The target is a pyridoxamine 5'-phosphate oxidase-related FMN-binding protein from Exiguobacterium.

Target sequence: MASKATFELTAAQERLLNDMPLTFLVGFDEAKRWPISHAISWVQALDAVTVRFALTRNSHIVTILTTEKTAGLIFIEDGQSYHVLLSAIREFDPAVKPSLHLRFFEGHVEEVRNISFYGAAYAQPEITKTYDIRAAEKLDREVKESLHS

Starting minibinder: SLAELLRRADRAADNGNPEEVVKYLRRFIVHMSPDKRRSAEKEIEKLEKLIRRGFDVNDKLDDLMVIIRAIIADDDNPAMKKVLAEADQ

Predicted starting complex, target first:
């Protein structure tokens, strides 16, 4: 029973991710032998074991995702930090796509690890849009739609 | 043309040339509605500040293009409404 809880997202974690919070995507560059990370928010949990996300087309981490097929996803939920191990990462082409500059990925949840240190609870980080809020909210809705298509 | 300016900015982003991205976008945004132009200019200035501080911004050029295109798509100016379709043909 404890092992099943570590192999999938909780319903609360799915809801948190579906609000598109500050999330960190982590990959490993095998050629250079070090980690690469990227802050993202365009994330959706389709179910407890399926996560989708969007990135801009020329980021370094996209290259890693297309060759290594694994990544980490880090977020804060309920005052604690989690590292989701993703496997079988694949690119997909959504039916509705808001920009040619975006690429879309799906990964399978292998494990959810609590990486919090003891003696603390974390505040939930917030994202403040720095550009036109109407445009930003429209873009977020369009990307969310593409992630479910 | 406006569509050509946007296409040039997009090619510059694809080629990893931040100075050209900024150049073509600054020429483009003067044709936006005033509030949309101010919003776009702030994002361009943010990129320029990173460049001046010595950061490599090549992986942020597509992010900027996505944001600018989102602002264009929401602009009520008739010229802006058709420019995305023309640039993407």
């Amino acid at each position: 029973m404890a092992s099943k809880a570590t192999f999938e997202l909780t319903a609360a974690q799915e809801r948190l991710l579906n609000d598109m919070p500050l999330t960190f995507l982590v990959g490993f560059d095998e050629a250079k032998r070090w980690p690469i990370s990227h802050a993202i928010s365009w994330v959706q949990a389709l179910d407890a074991v399926t996560v989708r996300f969007a990135l801009t087309r020329n980021s370094h981490i996209v290259t890693i995702l297309t060759t290594e097929k694994t990544a980490g996803l880090i977020f804060i939920e309920d005052g604690q930090s989690y590292h989701v191990l993703l496997s079988a990462i694949r690119e997909f082409d959504p039916a509705v796509k808001p920009s040619l500059h975006l690429r879309f990925f799906e990964g399978h949840v292998e494990e959810v690890r609590n990486i919090s240190f003891y003696g603390a609870a974390y505040a939930q980080p917030e994202i403040t849009k720095t550009y036109d809020i109407r445009a930003a909210e429209k873009l977020d809705r369009e990307v969310k739609e593409s992630l479910h298509s | 043309s406006l569509a050509e300016l946007l296409r040039r900015a997009d090619r510059a982003a694809d080629n990893g040339n931040p100075e050209e991205v900024v150049k073509y976008l600054r020429r483009f945004i003067v044709h936006m509605s005033p509030d949309k132009r101010r919003s776009a200019e702030k994002e361009i200035e943010k990129l320029e500040k990173l460049i001046r501080r010595g950061f490599d911004v090549n992986d942020k050029l597509d992010d900027l293009m996505v944001i600018i295109r989102a602002i264009i798509a929401d602009d009520d100016n008739p010229a802006m409404k058709k420019v995305l379709a023309e640039a993407d043909q």

The structures and binding effects that follow, however plausible, are computed rather than measured.

Our first trial, R26K+D62S, is predicted to leave binding about the same. Neither side chain at binder position 26 engages the target steadily. Binder Asp62 gives up its salt bridge to target Arg57 and its hydrogen bonds to Asn58, while the serine bonds to the Arg57 backbone. That salt bridge seems dispensable, but the starting design remains the current lead.

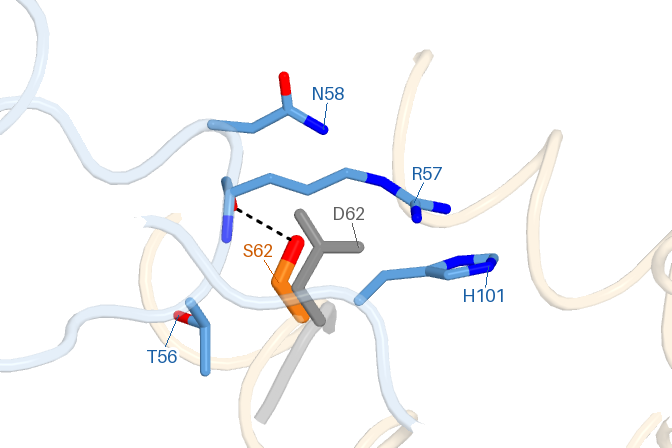
D62S beside target Thr56, Arg57, Asn58 and His101, with old side chains gray, new ones orange and target residues blue. Only one of the repeated predictions is pictured each time, with dashes for its possible hydrogen bonds; some don't hold up in repeat predictions, and the text doesn't count them.

Next, E43H+D63N is predicted to impair binding severely. Binder Glu43 hydrogen-bonds to target Thr130 and rests against Tyr131, and binder Asp63 bonds to target Thr56. With both acids gone, the binder cannot be placed reliably, so we cannot say which loss matters more.

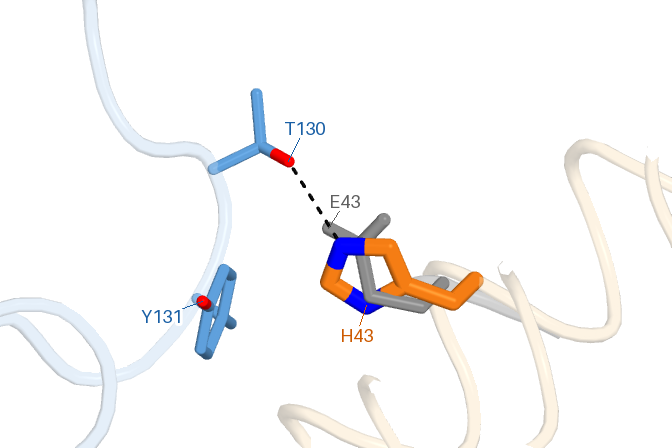
E43H with target Thr130 and Tyr131.

With M65S+A70G, predicted affinity decreases. Both replacements shrink side chains on binder helix 4: position 65 leaves target His101, and position 70 leaves target Leu139, only grazing Ala135. Binder Asp10 also loses its salt bridge to target Arg57. Less nonpolar contact and a more flexible helix could both contribute.

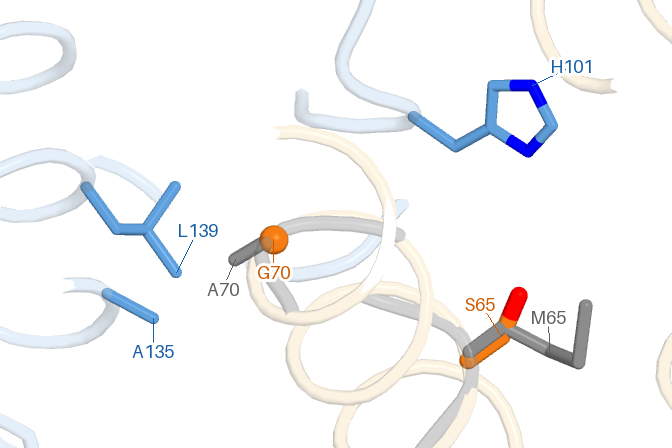
A70G+M65S with target His101, Ala135 and Leu139.

V66F+A73E is predicted to destabilize the complex. Binder Val66 touches target His101 and Leu102, whereas phenylalanine spreads across Trp42, Thr56, Leu100, Leu102 and Leu139. Binder position 73, formerly just brushing target Lys138, now bonds to Ser99 but brings negative charge near Glu142. Repulsion or crowding may outweigh the added contact.

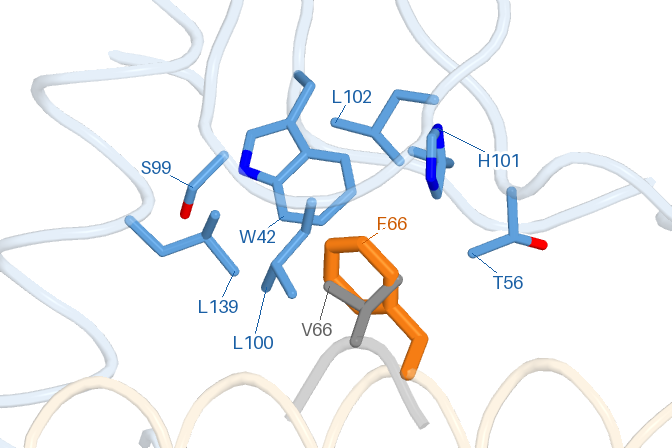
V66F among target Trp42, Thr56, Ser99, Leu100, His101, Leu102 and Leu139.

D62Q+D63E is predicted to improve binding. Binder position 62 trades its salt bridge and hydrogen bonds for simple contact with target Arg57. Binder Glu63, a carbon longer than aspartate, still lies against target Thr56 but moves its hydrogen bond to His38. Binder Asp59 also picks up target Ser59 and His60. The extra reach may help, though the replacements are not tested separately. This becomes the current lead.

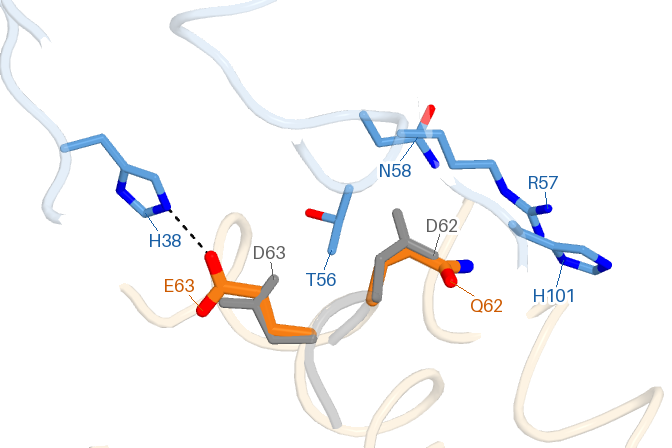
D62Q+D63E with target His38, Thr56, Arg57, Asn58 and His101.

Predicted affinity decreases sharply with D10P+D14Q. On binder helix 1, Asp10 and Asp14 both form salt bridges with target Arg57, and Asp14 also bonds to Asn58. Now the proline leans on target His101, and the glutamine scarcely reaches its old partners. The likely costs are lost charge pairing and a proline straining the helix.

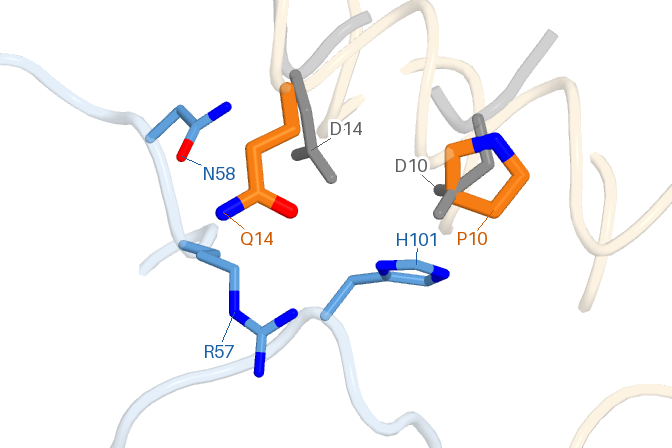
D14Q+D10P with target Arg57, Asn58 and His101.

D14N+I67S is predicted to diminish binding greatly. Asparagine removes the charge that binder Asp14 offers target Arg57, and serine removes the nonpolar bulk that binder Ile67 sets against target Tyr131. No dependable model of the complex emerges, and either loss could be responsible.

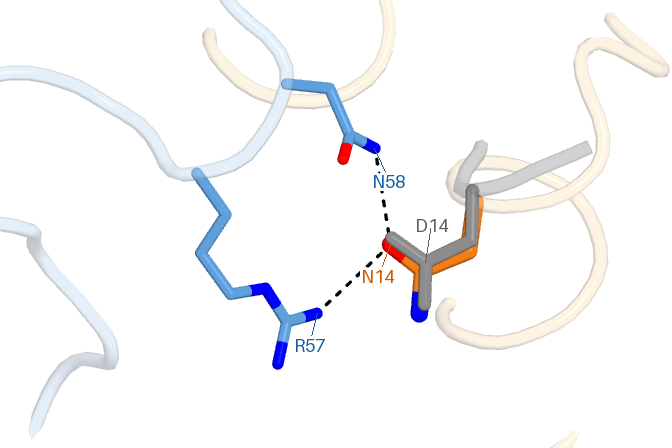
D14N with target Arg57 and Asn58.

The trial of D10E+D74P is predicted to impair binding. Binder Glu10 preserves the salt bridge to target Arg57. Binder Pro74, however, touches only target Ala135, losing the aspartate's salt bridge and backbone hydrogen bond to Arg134. Binder Lys36 also parts from target Asp132. The contacts point toward position 74, without isolating it.

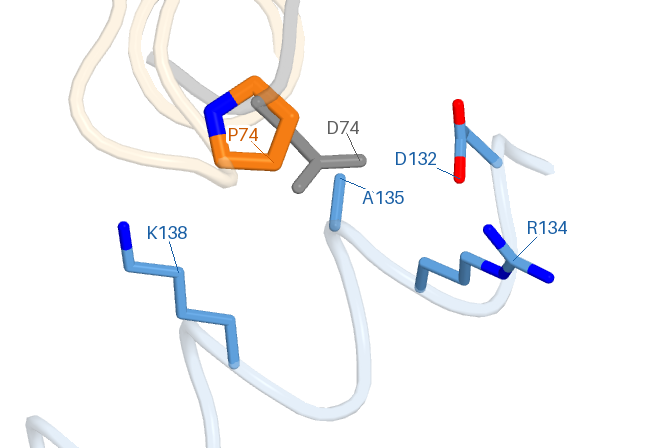
D74P with target Asp132, Arg134, Ala135 and Lys138.

For Q62E+I67V, predicted affinity decreases steeply. Binder Glu62 adds a salt bridge to target Arg57 and hydrogen bonds to the backbone there and at Asn58. Binder Val67, like the isoleucine, still meets target Tyr131. These contacts do not explain the drop, though the smaller valine may fit less snugly.

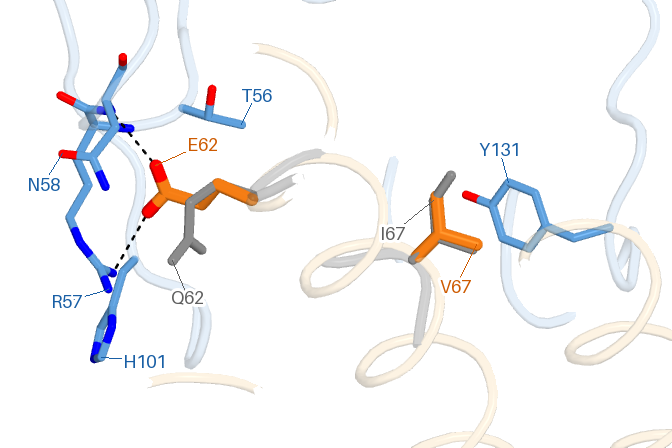
Q62E+I67V with target Thr56, Arg57, Asn58, His101 and Tyr131.

I29A+K42H is predicted to boost binding. Binder position 29 has no lasting target contact before or after. On binder helix 3, Lys42 has none either, but histidine settles against target Thr130. Its ring may extend the interface, although an indirect effect of Ala29 is possible. Both replacements join the current lead.

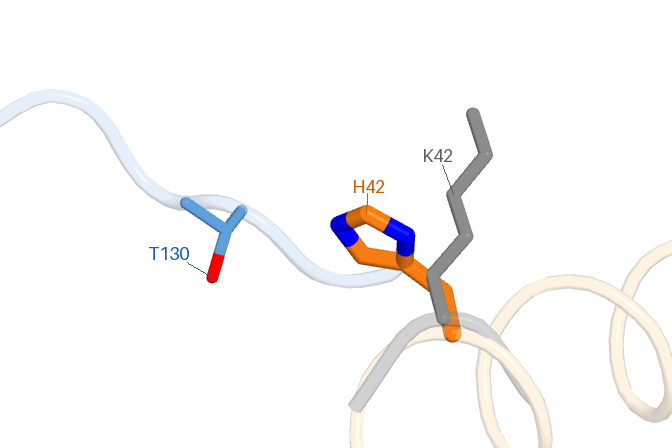
K42H with target Thr130.

K36D+E63T is predicted to destabilize the complex severely. Binder Lys36 forms a salt bridge with target Asp132, so aspartate could turn attraction into repulsion. Threonine at binder position 63 is probably too short to reach target His38. These remain inferences, since the binder's placement becomes uncertain.

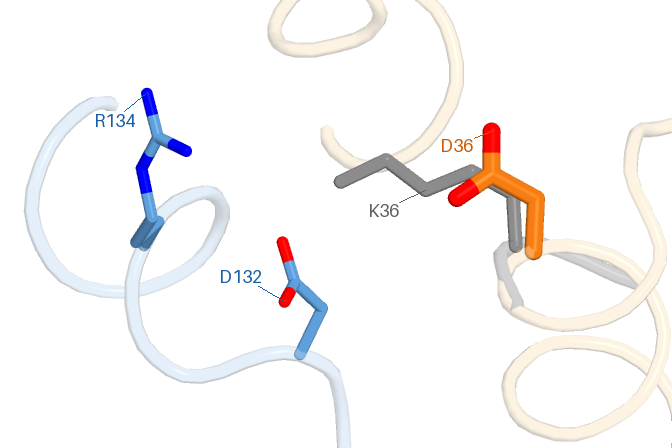
K36D with target Asp132 and Arg134.

With E63V+D88K, predicted affinity decreases markedly. Binder Val63 cannot make the glutamate's hydrogen bond to target His38 and only skims Trp42, Leu100 and Tyr131. Binder position 88 loses its faint contact with target Leu100 and His101. The whole binder shifts, breaking the salt bridge from its Asp10 to target Arg57, which suggests that Glu63 helps hold it in place.

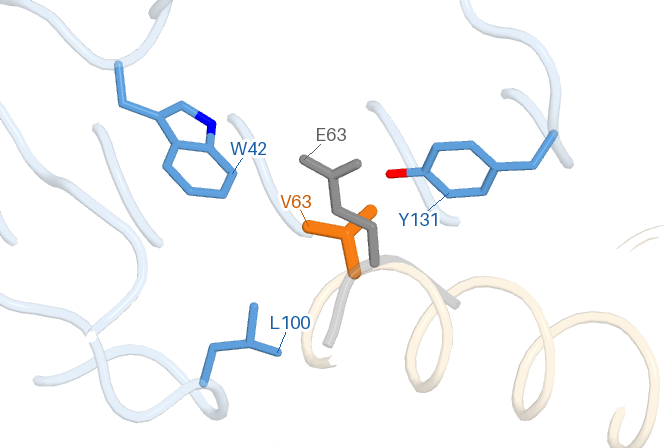
E63V with target Trp42, Leu100 and Tyr131, the old binder laid onto the new pose.

A70G+D74N is predicted to impair binding badly. Binder Gly70 again lets go of most of alanine's contact with target Leu139. Binder Asn74 stays against target Arg134 and Ala135, but without the salt bridge or backbone hydrogen bond, and binder Asp76 loses its bridge to Arg134 too. That arginine appears to favor acidic partners, though glycine may share the cost.

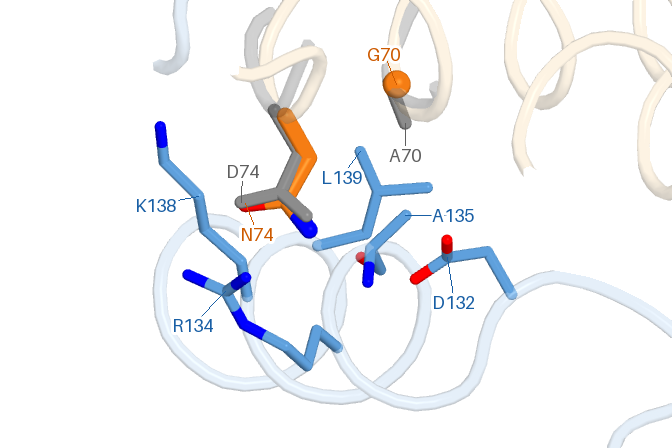
D74N+A70G with target Asp132, Arg134, Ala135, Lys138 and Leu139.

Now E43D+Q62H, which is predicted to diminish binding. Binder Asp43 keeps the hydrogen bond to target Thr130 but loses glutamate's snug contact with Thr130 and Tyr131. Binder His62 adds contact with target Asn58 and His101 to that with Arg57. The shorter acid may cost more than the ring supplies.

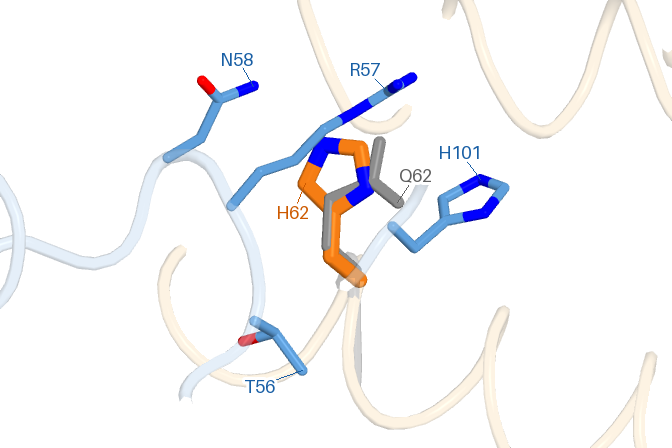
Q62H with target Thr56, Arg57, Asn58 and His101.

E63H+V66N is predicted to destabilize the complex substantially. Binder His63 stays beside target Thr56 but loses the bond to His38. Binder position 66 moves from target Leu102 to Leu100, and a polar amide probably suits these leucines poorly. Binder Arg69 also approaches the like-charged target Arg57.

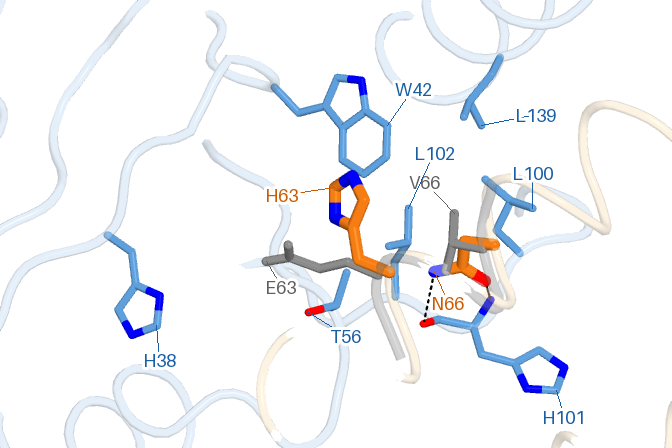
V66N+E63H with target His38, Trp42, Thr56, Leu100, His101, Leu102 and Leu139.

With D59Q+I71L, predicted affinity increases. Binder Gln59 keeps the hydrogen bond to the backbone of target His60 and now lies against that residue instead of Ser59. Binder Leu71 preserves isoleucine's contact with target Tyr131, which binder Ser39 now touches too, and the backbone of binder Ala73 bonds to target Lys138. Either replacement may refine the fit, and both enter the current lead.

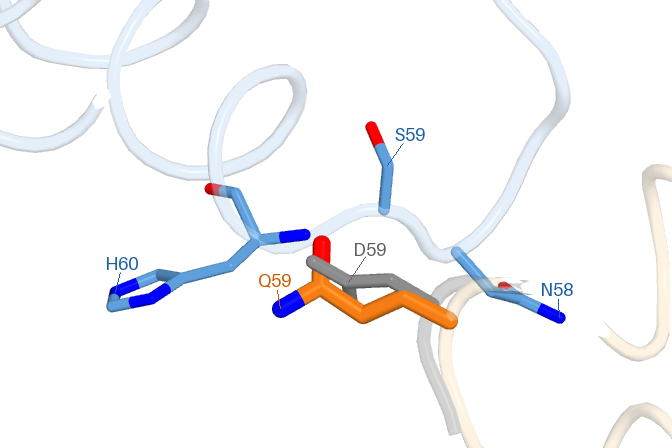
D59Q with target Asn58, Ser59 and His60.

S39K+E63P is predicted to impair binding heavily. Binder Lys39 gains a salt bridge to target Asp132 but gives up serine's hydrogen bond to that residue's backbone and its contact with Tyr131. Binder Pro63 still touches target Thr56, but loses His38 and may distort helix 4. Binder His42 and Glu43 also lose contacts with target Thr130.

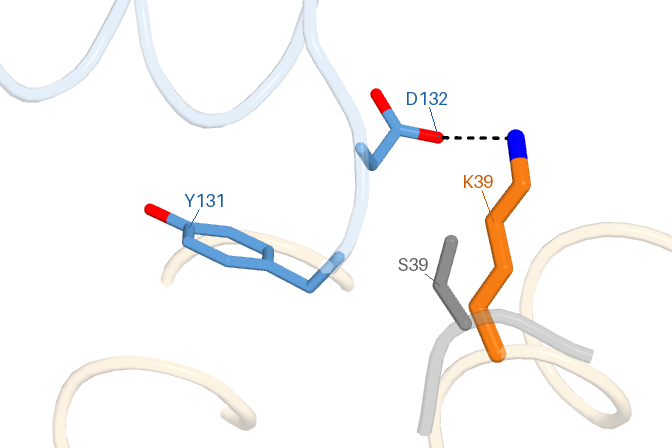
S39K with target Tyr131 and Asp132.

The best design overall therefore carries I29A+K42H+D59Q+D62Q+D63E+I71L. Its interface is modelled with confidence, and it is predicted to bind far better than the start.

Final minibinder: SLAELLRRADRAADNGNPEEVVKYLRRFAVHMSPDKRRSAEHEIEKLEKLIRRGFDVNQKLQELMVIIRALIADDDNPAMKKVLAEADQ

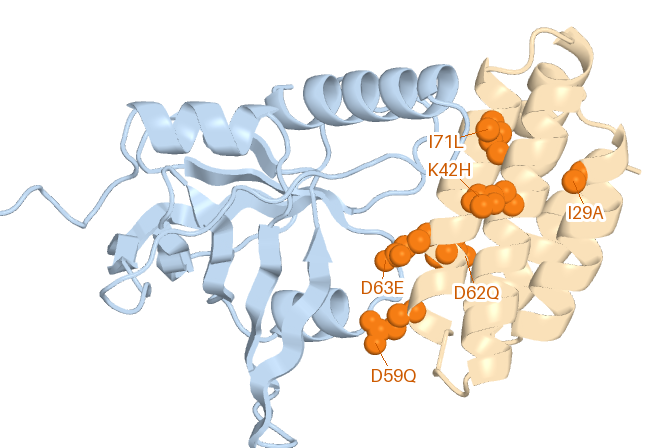
The final complex, with the target pale blue, the binder pale orange and side chains that differ from the start as orange spheres.

So what does this target want? Bearing in mind that replacements come in pairs, the predictions favor acids facing its arginines: binder Asp10 and Asp14 at target Arg57, and binder Asp74 and Asp76 at target Arg134. They also favor binder Lys36 opposite target Asp132, with a small Ser39 alongside.

On binder helix 4, they favor moderate nonpolar side chains: Val66 and Ala70 against target Leu102 and Leu139, and Ile67 and Leu71 against target Tyr131. Among polar residues, they favor binder Glu63 reaching target His38, binder His42 and Glu43 at target Thr130, and glutamines at binder positions 59 and 62, beside target His60 and Arg57.

The designs predicted to fare worse suggest avoiding proline or glycine in the interface helices, shrinking the side chain at binder position 67, removing those charge pairs, or giving up Glu63. And an extra salt bridge alone is no assurance of better predicted binding.